# Reshaping a nanobody's loops against a Roadblock/LAMTOR2 protein

The surface this nanobody covers is a patch of strands, bordered by helices and a loop, on a Roadblock/LAMTOR2 domain-containing protein from Trypanosomatidae. All structures here are modelled, and every effect on binding is a computational judgment of the predicted interface, not a measurement.

The target: MAVAGTGGADIEELVKRITNHRGVRGFLIINSEGIPIRHSFTEASRELAVQYAALFQSLAIKAKSVVQEMDGSNELQFMRLRSKKNEIIVAPDNKYVLIVIQEPLDYCSDKDETEVSNQIQGA

The starting nanobody: EVQLVESGGGLVQPGGSLRLSCAASGRTSRIAAMGWFRQAPGKGRELVASIIDFIGEEYYPDSVEGRFTISRDNAKRMVYLQMNSLRAEDTAVYYCAAATVDSEDNEFDYWGQGTQVTVSS

Folding the sequences together gives this model.
Amino acid sequence: MAVAGTGGADIEELVKRITNHRGVRGFLIINSEGIPIRHSFTEASRELAVQYAALFQSLAIKAKSVVQEMDGSNELQFMRLRSKKNEIIVAPDNKYVLIVIQEPLDYCSDKDETEVSNQIQGA
Amino acid sequence: EVQLVESGGGLVQPGGSLRLSCAASGRTSRIAAMGWFRQAPGKGRELVASIIDFIGEEYYPDSVEGRFTISRDNAKRMVYLQMNSLRAEDTAVYYCAAATVDSEDNEFDYWGQGTQVTVSS
């Protein structure tokens, strides 16, 4: 049955927020059924998006369980996977699982764009 | 905005090899995927290789599978296409293309000017 409330975040606005963050290299938004509803894979790689959606949903379910087992009054907000090449943020909520692949070094959280960073890095 | 410049095209014999290079500049941190397309005279553009930036997965159509290889050098902001066992039907202008994380419909939005590859005896 569909959720009665219609006040969930607009998917388009969520995508805009994700893609505006500095260092974002890719993303995936998965619905409650494990289906990727928005992503940054190419059309040729659509099957891969489905494969990773299933993997991340399974991981998110397990991580939520661990947090709740440790303290039943607690709730997973997100998890951060740091690998040799990137950082992956997995943020489940009631309607969606959000996956963001980003640069591993998120130094100073400047509210604005990477343009300031580009100037600092120089030409 | 992303700018792409191809190089490495030329004349080669059937059965030979050639390596194309694509230099990316501008807002390259926004690139989610890179691809190589080709266009023979009188035909449409055809994807011959692509790579998803953040997972490194490669895609090839059957026509070039096993003969072409896409690769990246992120430090140099370069993408390469290694073409082996070239045939006359591989003759085309080859284009480097990029898709950014905010690309609509997961399309390639940025294109280079192209580099000619001619396979002839």

Numbering is sequential along each chain, not by an antibody scheme. Each candidate is made from, and compared with, the best design so far, called the template. Substitutions are always in the nanobody.

## The surface around target T19 and R25

What happens with S29->L and R30->M in CDR1, where the S29 backbone hydrogen-bonds to target R25 and R30 to the backbone of target T19? The pair is predicted to be strongly deleterious, leaving no reliable binding pose. Hydrophobic side chains may suit this polar edge poorly, though either substitution could be responsible.

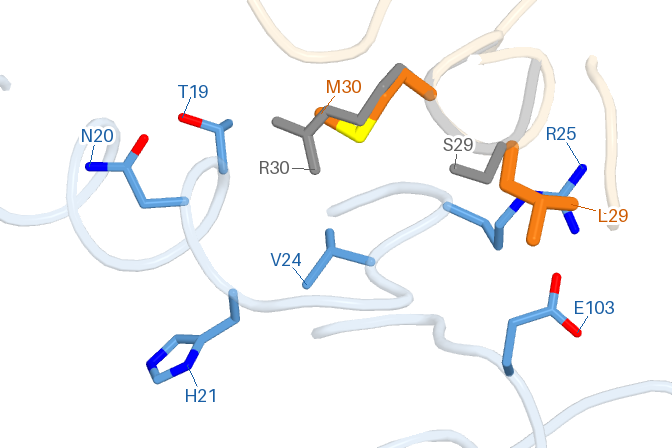
S29->L and R30->M, overlaid on the template's pose near target T19 and R25, with old side chains gray, new ones orange and target residues blue. Dashes in these pictures mark polar contacts in a single prediction; the description keeps to bonds found in a majority of the models.

In CDR3, V101 rests against target T19 and R25, and D102 against T19. How do V101->Y and D102->G fare? They too are predicted to be strongly deleterious, and the nanobody cannot be placed with confidence. Tyrosine may be too bulky, or glycine may loosen the loop.

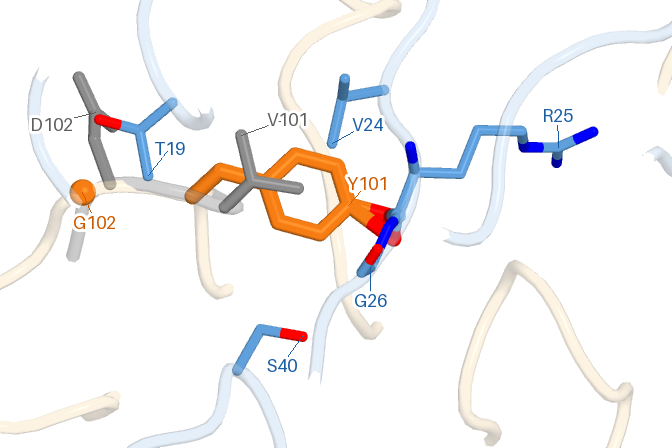
V101->Y and D102->G beside target T19, V24 and R25.

What about I31->A, at a CDR1 residue that only grazes target R25? The prediction is deleterious. Alanine makes no lasting contact, and nanobody I52 and N106 both stop packing against target T42. Such distant losses suggest that isoleucine helps support the loops.

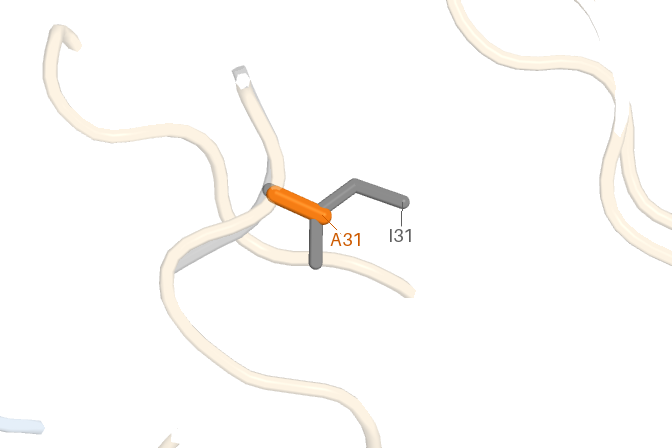
I31->A, with no target residue near enough to draw.

F54 in CDR2 lies against target R25, G26, F41 and I101, and its backbone hydrogen-bonds to target N86. What follows from F54->M with D102->N, beside target T19? The combination is predicted to be strongly deleterious, with no trustworthy pose. Flexible methionine may be a poor stand-in for a flat ring, but the lost charge at 102 could also matter.

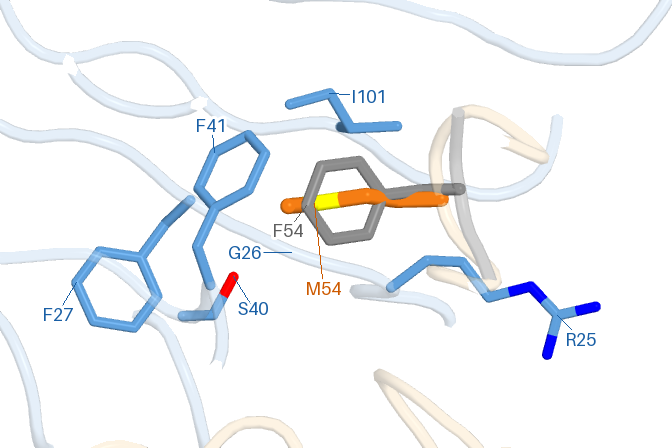
F54->M among target R25, G26, F41 and I101.

And V101->L alone, where valine meets target T19 and R25? This is predicted to be beneficial, and the candidate becomes the template. Leucine keeps T19 and trades R25 for target V24, probably because its longer nonpolar side chain reaches further. Nanobody R30 gains packing on T19, while D102 loses it and I52 leaves target T42.

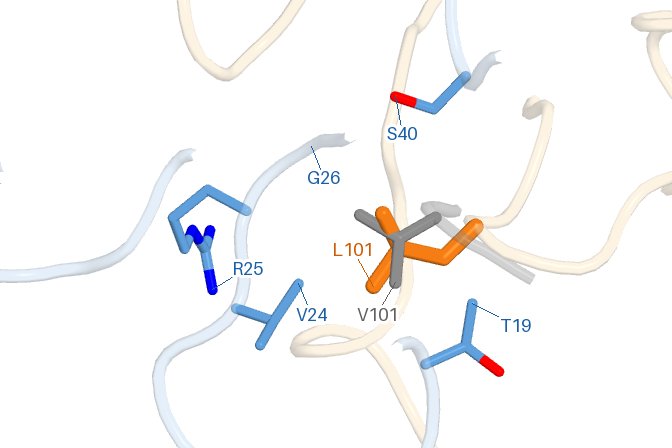
V101->L near target T19, V24 and R25.

## The CDR2 and CDR3 flanks

Does S103->N matter, at a CDR3 position with no stable target contact? It is predicted to be neutral, so the template keeps serine. Asparagine merely brushes target R38, apparently too lightly to count.

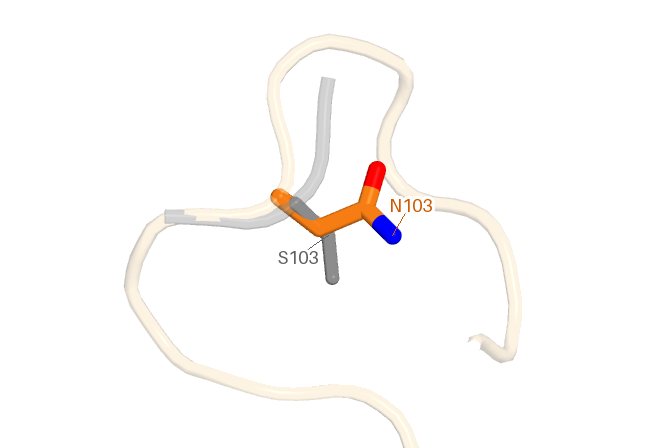
S103->N, with no target residue within drawing range.

Y59 in CDR2 sits against target A44. What does Y59->E do? Its predicted effect is deleterious. Glutamate only skims target A44, S45 and L48, and nanobody I55 loses its packing on L48. A charged side chain probably covers alanine's methyl group less well than a ring does.

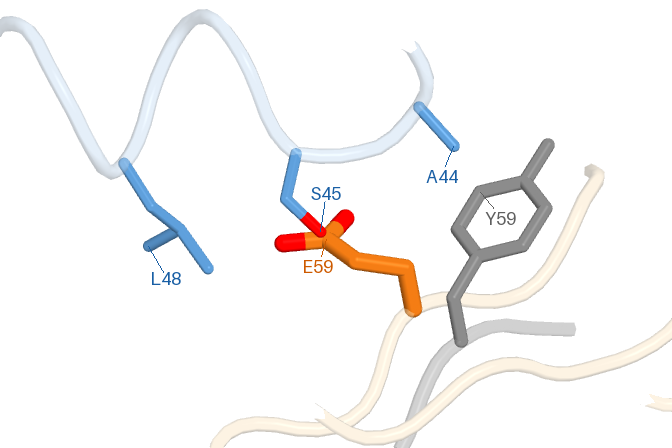
Y59->E beside target A44, S45 and L48.

How does CDR3 respond to L101->T and F108->Y, where leucine contacts target T19 and V24 and phenylalanine contacts target T42? The candidate is predicted to be strongly deleterious and has no dependable pose. Each substitution brings a hydroxyl to a packing position, which may be costly, but their effects cannot be separated.

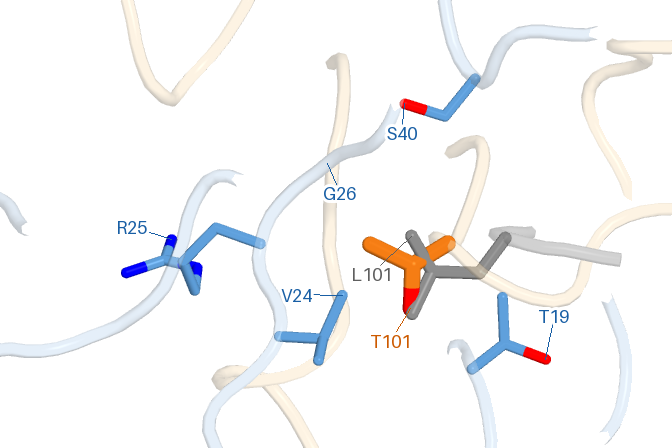
L101->T near target T19 and V24.

What of Y59->D, putting a shorter acid in place of the ring on target A44? This is also predicted to be deleterious. Aspartate hardly reaches A44, and hydrogen bonds vanish between nanobody S29 and target R25, and between nanobody N106 and the backbone of target H39 and F41. Both acids thus suggest that the ring helps seat the nanobody.

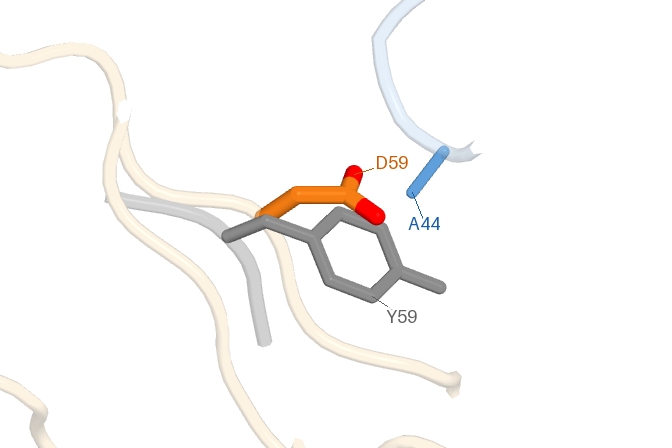
Y59->D next to target A44.

Suppose L101->N is paired with F108->W, again changing the residues on target T19, V24 and T42? The result is predicted to be deleterious. Yet asparagine keeps T19 and hydrogen-bonds to the target's V24 backbone and, through its own backbone, to target S40. Tryptophan still covers T42, and nanobody D102 regains T19. The new bonds may not repay the loss of leucine's nonpolar packing, or tryptophan may fit less well.

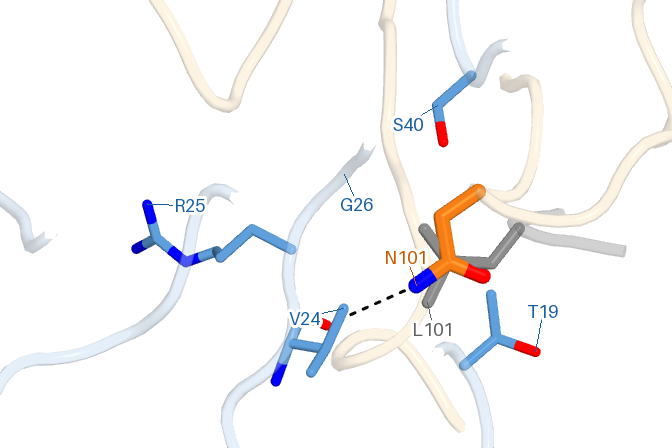
L101->N among target T19, V24 and S40.

## The surface around target F41 and L48

F54 now contacts target R25, G26, S40, F41 and I101, while Y59 covers target A44. What comes of F54->L with Y59->P? The pair is predicted to be strongly deleterious, and no convincing pose emerges. Both rings are removed, and proline may also distort the backbone, so the cause is uncertain.

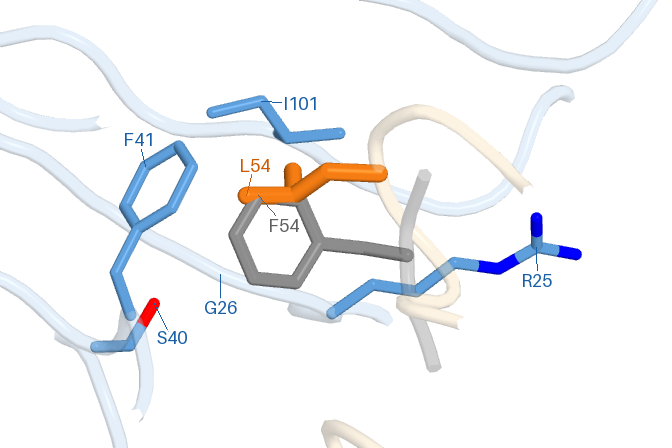
F54->L among target R25, G26, S40, F41 and I101.

I55 in CDR2 touches target F41, L48 and Y52, whereas A99 in CDR3 has no consistent partner. What is the effect of I55->P and A99->F? Together they are predicted to be beneficial, and both enter the template. Proline keeps L48 and Y52, while phenylalanine lies across target S40, F41 and T42. Nanobody F54 shifts from target R25 and G26 toward Y52, R30 gains a hydrogen bond to target T19, and S29 loses its bond to R25. The new ring may fill empty space and proline may stiffen CDR2, but neither is tested alone.

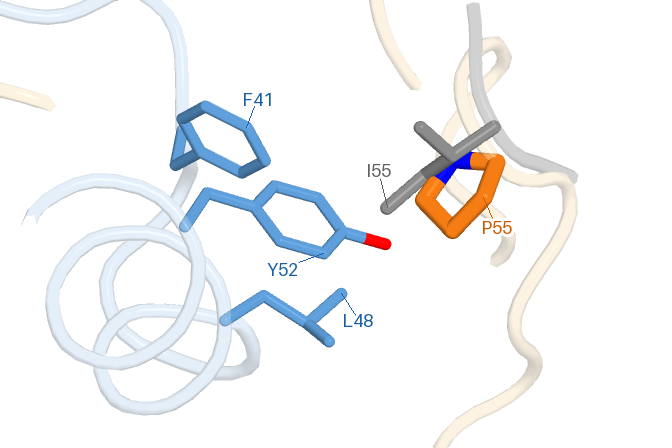
I55->P beside target F41, L48 and Y52.

In this template, I52 of CDR2 rests on target F41 and S103 grazes target R38. Where do I52->E and S103->N lead? The prediction is deleterious. Glutamate packs against and hydrogen-bonds to target T42 and S45, and the N103 backbone bonds to R38. However, nanobody P55 loses target Y52 and E57 loses target L48. Since S103->N was neutral earlier, the likelier cause is a charge replacing the nonpolar contact with F41.

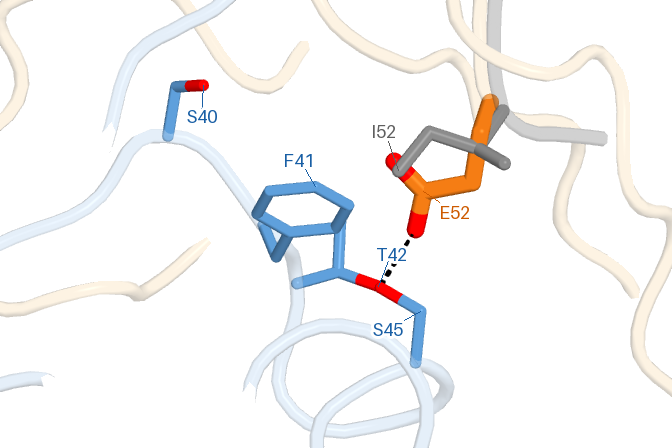
I52->E near target F41, T42 and S45.

## The polar contacts at target R25, R38 and H39

D53 in CDR2 forms a salt bridge and a backbone hydrogen bond with target R25. How is D53->V received? It is predicted to be deleterious. Valine still packs against R25, but both polar interactions disappear, suggesting that this arginine prefers an acidic partner.

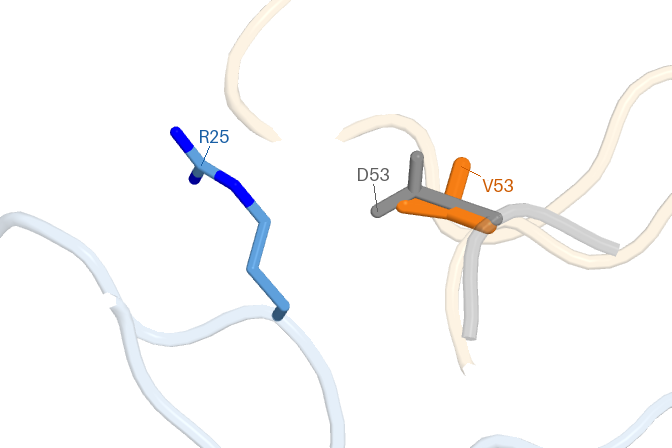
D53->V facing target R25.

In CDR3, N106 hydrogen-bonds to target H39 and to the backbone of H39 and F41, and F108 lies on target T42. What happens with N106->S and F108->L? These are predicted to be strongly deleterious, with no credible pose. Serine may be too short to sustain the bonds, and leucine may cover T42 poorly, so either could contribute.

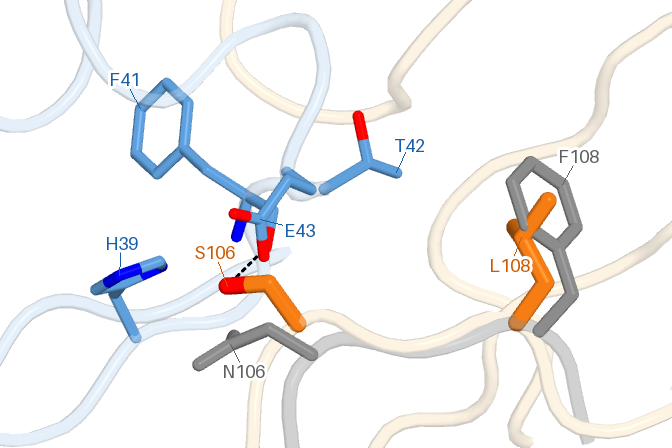
N106->S and F108->L near target H39, F41 and T42.

And S103->N alone on the current template, where serine brushes target R38? The predicted effect is neutral, and serine stays. Asparagine touches R38 just as faintly, nanobody D102 gains packing on target T19, and N106 loses its bond to the target's H39 backbone. This supports I52->E as the costly member of the earlier pair.

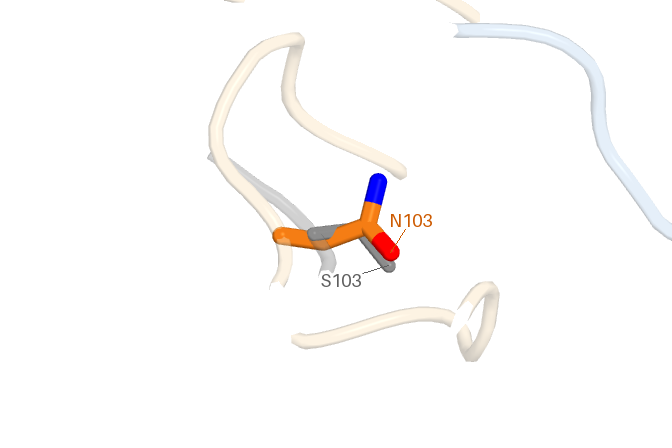
S103->N, with no target residue close enough to show.

## The interface as a whole

The best design carries I55->P, A99->F and V101->L. Its modelled interface is confident, and it is predicted to bind far better than the starting nanobody.

Its sequence: EVQLVESGGGLVQPGGSLRLSCAASGRTSRIAAMGWFRQAPGKGRELVASIIDFPGEEYYPDSVEGRFTISRDNAKRMVYLQMNSLRAEDTAVYYCAAFTLDSEDNEFDYWGQGTQVTVSS

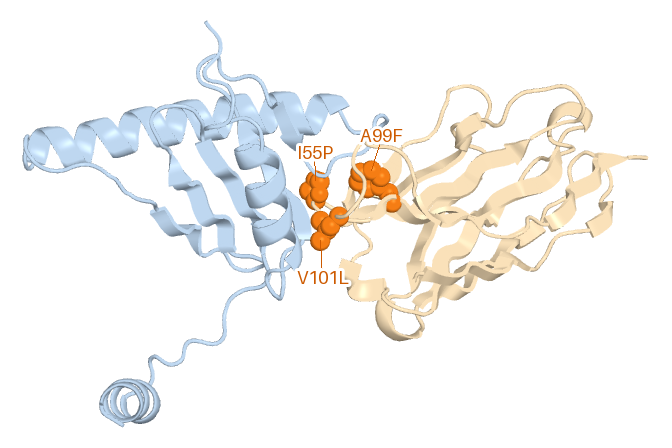
The final complex, with the target pale blue, the nanobody pale orange and the side chains that differ from the start as orange spheres.

What, then, does this target want? The predictions favor nonpolar packing: nanobody L101 on target T19 and V24, I52 on target F41, and Y59 on target A44. They also favor P55 against target L48 and Y52 together with F99 over target S40 to T42. Among polar contacts, they support the acidic nanobody D53 opposite target R25.

Nanobody F54 on target Y52 and I101, F108 on target T42, R30 at target T19 and N106 along target H39 and F41 also seem worth keeping, though each is changed only in pairs. Nanobody position 103 accepts serine or asparagine. The predictions argue against acids at nanobody positions 52 and 59, against trimming I31 to alanine, and against giving up nonpolar packing simply to add hydrogen bonds.